Fitting a nanobody to a PqqD family protein

How does a binder grip a surface that is mostly oily but has charges at its margins? This site on a PqqD family protein from Nocardioides combines hydrophobic strands, a loop of leucines and prolines carrying a glutamate, and a helical face with an arginine. Each part makes different demands on shape and polarity.

The target sequence: MTDSGSSAAGVEPDDRAGAGGPADAGTAVWRRATSTAYVESADESDQRVVVLDLDHLELPPYVFEGSAAQIWGCIDGDRTVAEIVHDLAEAFEVPDDVVGPDVREFVDRLRDLGLIVADDVS

The starting nanobody, 122 residues long: QVQLQESGGGLVQAGGSLRLSCAAAGRTSSLAKFGWFRQAPGKEREFVGTMITFLDKAYYADSVKGRFIISRDNAKNTVYLQMNSLKPEDTAVYYCAAAPATPIDEEPEFYWGQGTQVTVSS

The predicted pose of the binder on its target:
């Protein structure tokens, strides 16, 4: 008895099917959740990002200032936390271990609030 | 700081329309969000809709989408809630609220109006 050629594993994955629990922060690539809306200030003297959580419209938007705004800017779907740390450390002209704890803590807070999601593409 | 004054509430038959106004005075330049909330007797305050100033965009609770429209007159520092196709379950005290964007580690600070009663008779 022969199977007549319909070997299509043709169910495309749901975009949510790859979303797991907390990823290992050292290997995960992070992106901004599609449930966020944001705008960056054009004011060169006051770099800010204002972020609205579309899943919790009863809350005011968040504001990120200074290094928090710069960390947000690095969350682009192409970088791990380690790469974000390195890029910011280079920009601040300090060693990676000086900024690493603060970057990880902020990323963890963003993840806990649902404002960013992991792409497990290591 | 910021004072909010609602107007336009009243009694209307089901299927009818009302327009609420919220005039803002004081230090309004820092505000990132204007919102409408409502509270029926014995119930918790419920989100109705919001106008996000930096996006120039309105968002709505599912229960009012397609029936309520939020608009803003920047010259008068006034936000409106046009309520159409009203139902008896829309009966509540309607509150205008406004807030600045909030740092991620701080409690939100809302400014509230006094409330205006909307009663929809069947």
């Amino acid at each position: 008895m022969t199977d007549s050629g319909s070997s299509a594993a043709g169910v495309e994955p749901d975009d949510r099917a790859g979303a797991g629990g907390p990823a290992d922060a050292g290997t995960a690539v992070w992106r901004r959740a599609t449930s966020t809306a944001y705008v960056e200030s054009a004011d060169e003297s006051d770099q800010r990002v204002v972020v609205l959580d579309l899943d919790h419209l009863e809350l005011p938007p968040y504001v990120f200032e200074g290094s928090a705004a710069q960390i947000w800017g690095c969350i682009d779907g192409d970088r791990t936390v380690a790469e974000i740390v390195h890029d910011l450390a280079e920009a601040f002209e300090v060693p990676d271990d000086v900024v690493g704890p603060d970057v990880r803590e902020f990323v963890d807070r963003l993840r806990d609030l649902g404002l960013i999601v992991a792409d497990d593409v290591s | 700081q910021v004072q909010l004054q609602e107007s336009g509430g009243g009694l209307v038959q089901a299927g009818g329309s009302l327009r609420l106004s919220c005039a803002a005075a004081g230090r309004t330049s820092s505000l990132a969000k204007f919102g409408w909330f409502r509270q029926a007797p014995g119930k918790e305050r419920e989100f109705v809709g919001t106008m996000i100033t930096f996006l120039d965009k309105a968002y709505y609770a599912d229960s009012v989408k397609g029936r309520f429209i939020i608009s803003r007159d920047n010259a008068k520092n006034t936000v409106y809630l046009q309520m159409n196709s009203l139902k008896p379950e829309d009966t509540a005290v309607y509150y205008c609220a406004a807030a600045p964007a909030t740092p991620i580690d701080e409690e939100p600070e809302f400014y509230w109006g006094q409330g205006t009663q909307v009663t929809v008779s069947s």

Numbering runs sequentially along each chain, with no antibody scheme. Structures and effects on binding are all computed from a model of the interface, and none is measured. Each trial makes one mutation in the incumbent, the best binder so far, and is judged against it.

At the start, the binder's CDR1 meets the target's L57–P61 loop and CDR2 lies against the strands. CDR3 runs along target P60 to F64 and reaches the helical face.

Trial 1. What does F110→M do to affinity for the target? Prediction: it reduces it. Binder F110, in CDR3, rests on target P60, whereas methionine leaves that proline and only grazes target E58. Aromatic faces pair well with proline rings, and a flexible chain is probably a poor substitute.

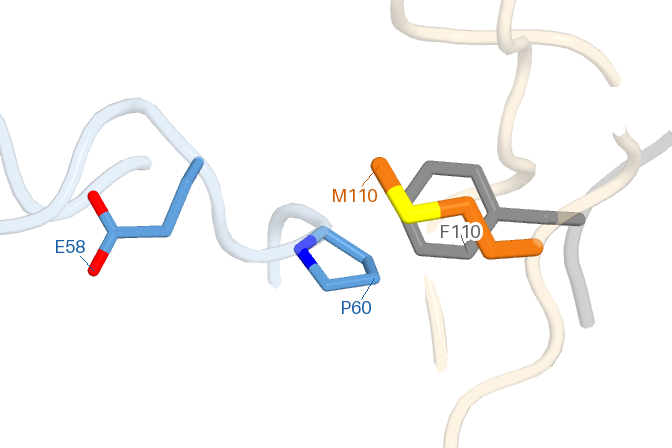
F110→M near target E58 and P60, with the old side chain gray, the new one orange and target residues blue. Throughout, dashed lines are the polar contacts of just the one model drawn; the description keeps to bonds found in a majority of the models.

Trial 2. Does L55→W weaken or strengthen the association? Prediction: it strengthens it. In CDR2, leucine touches only target A37, while tryptophan spreads across target A37, Y38, V39 and L52. Binder F54 gives up target Y38, V39 and P61, and binder K33 picks up target P60. The broad indole seems to cover these hydrophobic strands well enough to repay the losses. W55 joins the incumbent.

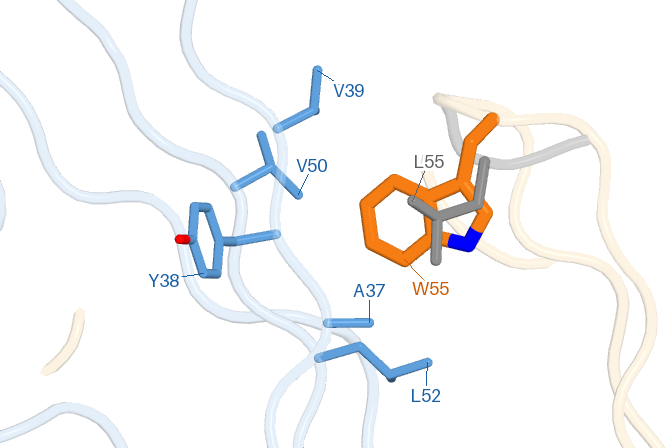
L55→W with target A37, Y38, V39, V50 and L52.

Trial 3. Does T102→G make the nanobody bind better? Prediction: no, it binds far worse. This CDR3 position forms backbone-to-backbone hydrogen bonds with target P61 and V63, and glycine keeps them. Binder P103 loses target V63 as binder I104 gains target Y62, which hardly explains so large a drop. Glycine's flexibility may make the paired conformation costlier to hold.

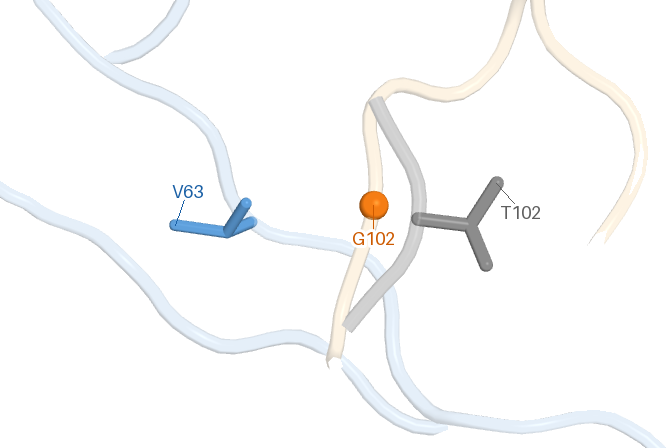
T102→G near target V63, with the old binder laid onto the new pose.

Trial 4. How does I52→V affect affinity? Prediction: it lowers it. Valine in this CDR2 position still touches target L52. However, binder K33 loses its hydrogen bond to the target E58 backbone and shifts from target P60 to P61, while binder F54 regains target V39. The cost may lie in disturbing the neighbors.

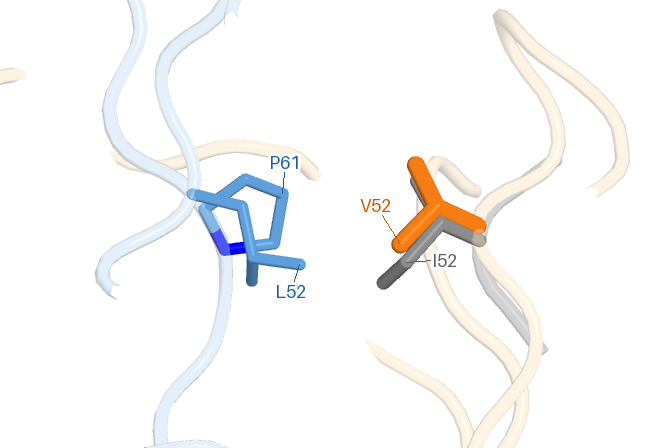
I52→V with target L52 and P61.

Trial 5. Is the association weaker or stronger with I52→P? Prediction: weaker. Proline only brushes target L52, and binder W55 loses that leucine too. Binder K33 again drops its bond to target E58 and also stops packing against target L59. New contacts, including binder T50 with target L57, apparently do not compensate, so the damage again looks partly indirect.

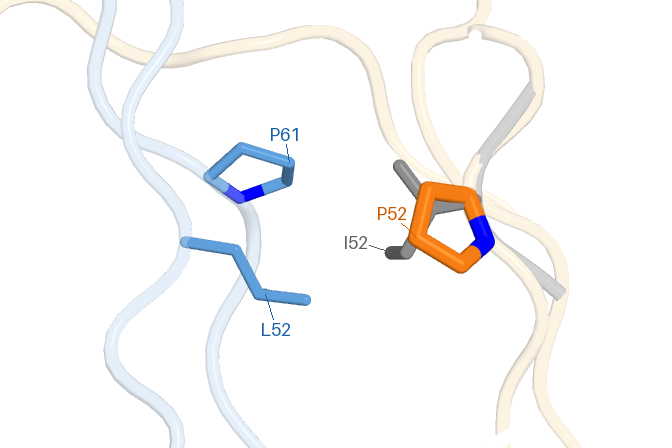
I52→P with target L52 and P61.

Trial 6. Does Y59→M improve binding? Prediction: no, it makes it much worse. Binder Y59, in CDR2, lies against target L52, L54 and L57, and methionine keeps only L54 and L57. Binder K33 also loses its bond to the target E58 backbone. A flat, rigid ring probably bridges this leucine cluster better than a thin chain can.

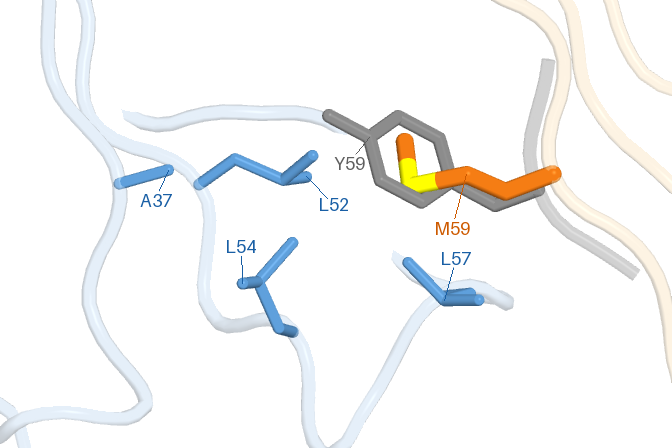
Y59→M with target A37, L52, L54 and L57.

Trial 7. What does I104→Y do to affinity? Prediction: it reduces it sharply. From CDR3, isoleucine nestles among target F64, F106, R109 and L113. Tyrosine loses L113, reaches target A68 and adds a hydrogen bond from its own backbone to target R109. Despite those gains, a long ring with a polar tip seems ill suited to this largely hydrophobic recess.

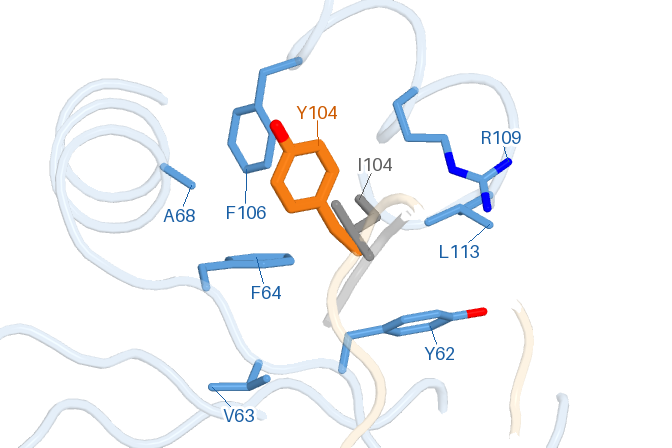
I104→Y with target Y62, F64, A68, F106, R109 and L113.

Trial 8. Does F110→W weaken or strengthen the association? Prediction: it weakens it greatly. Phenylalanine sits on target P60, but the tryptophan variant cannot be placed with confidence, so it offers no reliable contacts to compare. The larger ring may not fit, and being aromatic appears not to be enough.

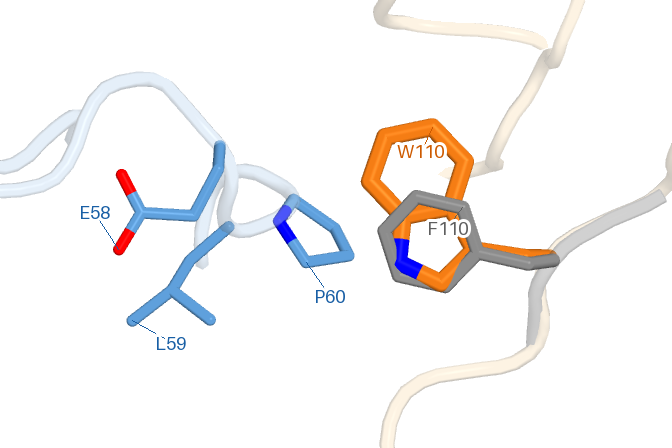
F110→W near target E58, L59 and P60.

Trial 9. Does D105→V make for a better binder? Prediction: no, a far worse one. Binder D105, in CDR3, forms a salt bridge with target R109, which uncharged valine cannot do. Losing that pairing is a plausible cause, though the variant's position on the target is too uncertain to confirm it.

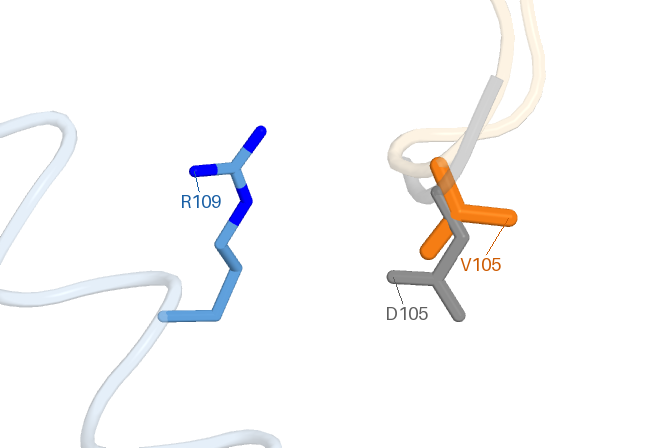
D105→V near target R109.

Trial 10. How does affinity respond to T102→Y? Prediction: it rises. Tyrosine preserves the backbone bonds to target P61 and V63 and adds side-chain packing against target P60, P61 and Y62. Binder I104 gains target Y62 and L110, while binder P103 loses target V63. The ring seems to use a surface that threonine leaves uncovered. Y102 is carried forward alongside W55.

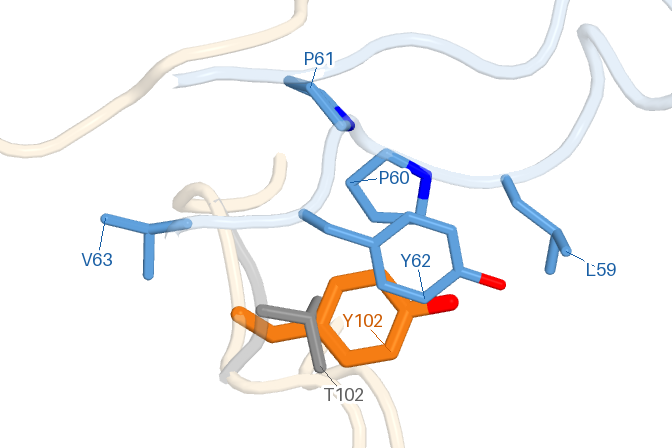
T102→Y with target L59, P60, P61, Y62 and V63.

Trial 11. Is the association weaker or stronger with F110→K? Prediction: much weaker. Lysine touches target P60 just as phenylalanine does, and it forms no salt bridge with nearby target E58. Elsewhere, binder K33 slips from target P60 to P61 and binder I104 loses target L110. These small shifts do not readily explain the drop, but a charged, flexible chain may cover the proline poorly.

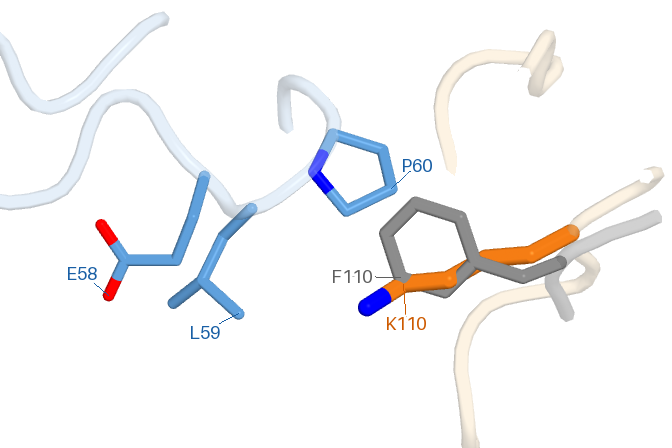
F110→K with target E58, L59 and P60.

Trial 12. Does A32→W help the nanobody bind? Prediction: no, binding falls steeply. Alanine in CDR1 sits against target P61, while the tryptophan variant has no trustworthy placement. Crowding is a reasonable guess, since a space that suits a methyl group may have no room for an indole.

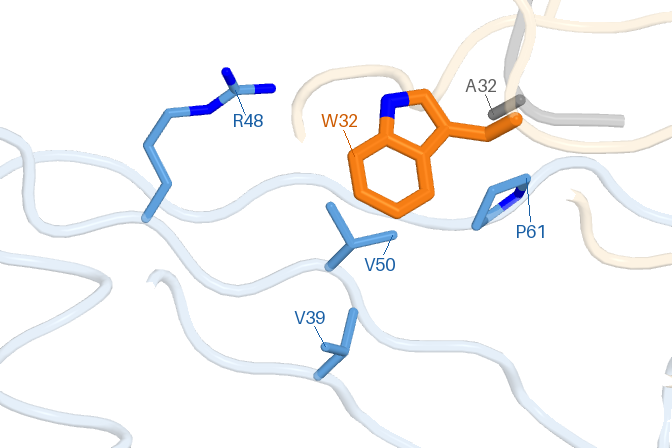
A32→W near target V39, R48, V50 and P61.

Trial 13. What does K33→Y do to affinity? Prediction: it raises it. In CDR1, lysine donates hydrogen bonds to the backbone of target L57, E58 and L59 and leans on L59 and P60. Tyrosine keeps only the bond to L57 but lies along the whole target stretch from L57 to P61. Broad coverage of this loop appears to outweigh the lost bonds. Y33 joins W55 and Y102 in the incumbent.

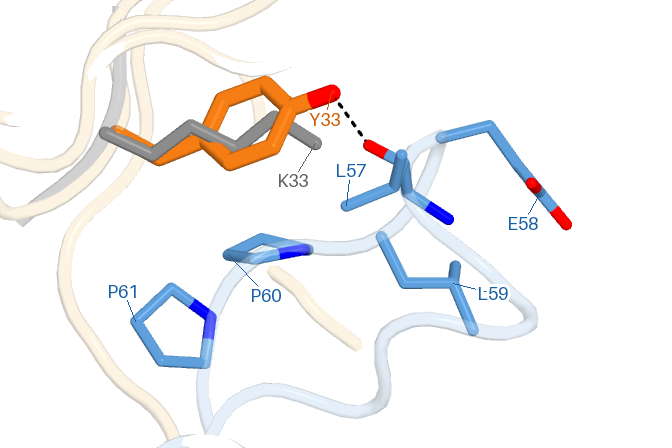
K33→Y with target L57 through P61, the old binder laid onto the new pose.

Trial 14. Does T50→S weaken or strengthen the association? Prediction: it does neither. Both side chains at this CDR2 position merely skim target L57, so the missing methyl probably matters little. Binder Y33 stops packing against that leucine without evident cost. The incumbent keeps threonine.

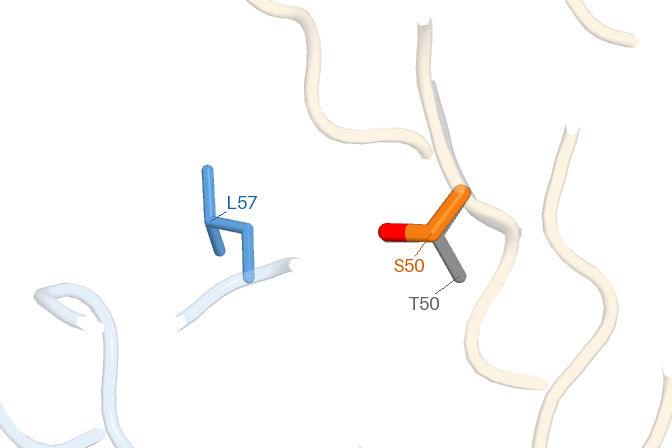
T50→S beside target L57.

Trial 15. Does I52→S make the nanobody bind better? Prediction: no, binding stays about the same. Serine gives up target L52 and finds no lasting partner, while binder T50 gains target L57 and binder Y33 loses target E58. Direct packing from position 52 therefore looks dispensable here. Valine and proline were tried with K33 present and both disturbed it, which may explain the difference, although Y102 has also arrived since. I52 stays.

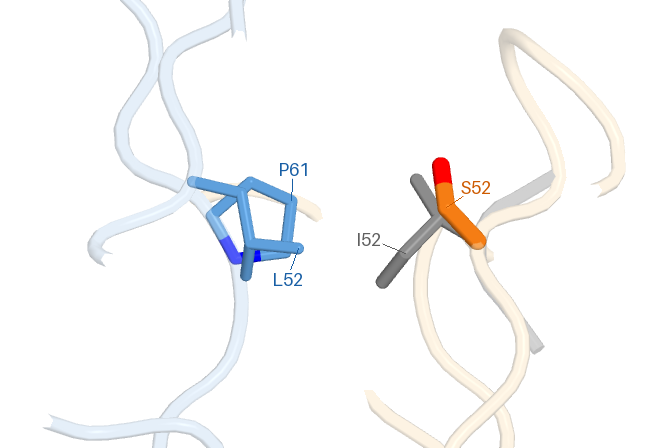
I52→S near target L52 and P61.

Trial 16. How does I104→V affect affinity? Prediction: it leaves it about where it is. Valine keeps target Y62, F64, R109 and L113, loses target F106 and gains a hydrogen bond from its own backbone to R109. The recess seems to accept a smaller branched side chain much more readily than tyrosine. The incumbent retains isoleucine.

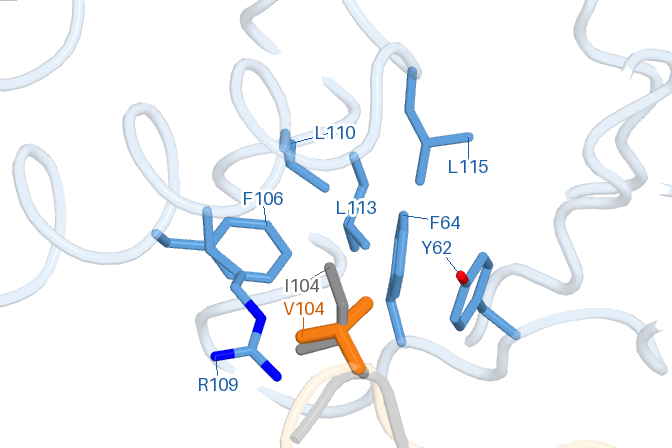
I104→V with target Y62, F64, F106, R109, L110, L113 and L115.

Trial 17. Is the association weaker or stronger with F110→P? Prediction: weaker. Proline loses target P60 and makes no persistent contact of its own. Binder A32 also loses target P61, and binder Y33 stops packing against target L57 and E58. Phenylalanine may both cover the proline and help seat CDR1, so it stays.

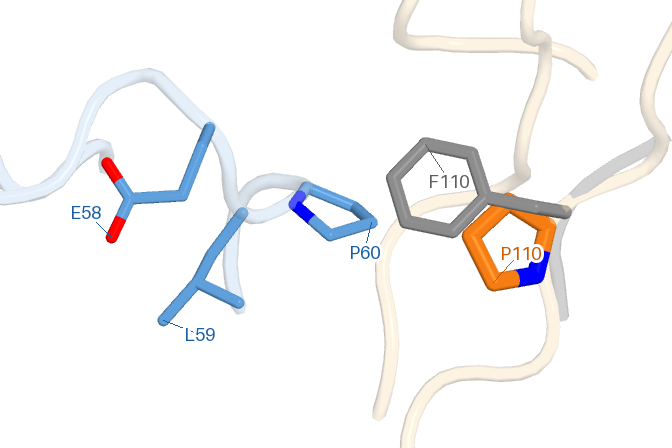
F110→P near target E58, L59 and P60.

The best design carries L55→W, T102→Y and K33→Y. It is predicted to bind far better than the starting nanobody, and its interface is modelled with confidence.

The final sequence: QVQLQESGGGLVQAGGSLRLSCAAAGRTSSLAYFGWFRQAPGKEREFVGTMITFWDKAYYADSVKGRFIISRDNAKNTVYLQMNSLKPEDTAVYYCAAAPAYPIDEEPEFYWGQGTQVTVSS

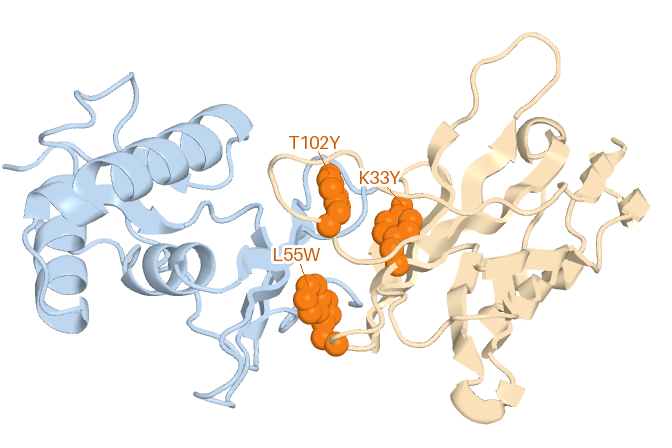
The whole final complex, with the target pale blue, the binder pale orange and the side chains that differ from the start as orange spheres.

So what does this target want? The predictions favor aromatic side chains laid over its hydrophobic surfaces. On the binder, that means tryptophan at 55 for the strands, tyrosine at 59 for the leucine cluster, and tyrosines at 33 and 102 for the proline-rich loop, with 102 also pairing with the target backbone. At binder position 110, phenylalanine on target P60 beats every replacement tried.

Elsewhere the predictions favor restraint: alanine at binder position 32, and isoleucine or valine at 104 against the helical face. They also favor aspartate over valine at 105, although its salt bridge to target R109 is not among the final model's contacts. Binder positions 50 and 52 each tolerate serine in the final background, without gain.

The predictions argue against bulky rings at binder positions 32 and 104, glycine at 102, methionine at 59 and, at least alongside K33, valine or proline at 52. They reward added size at some positions and punish it at others, so a large ring is most promising where there is open surface for it to cover.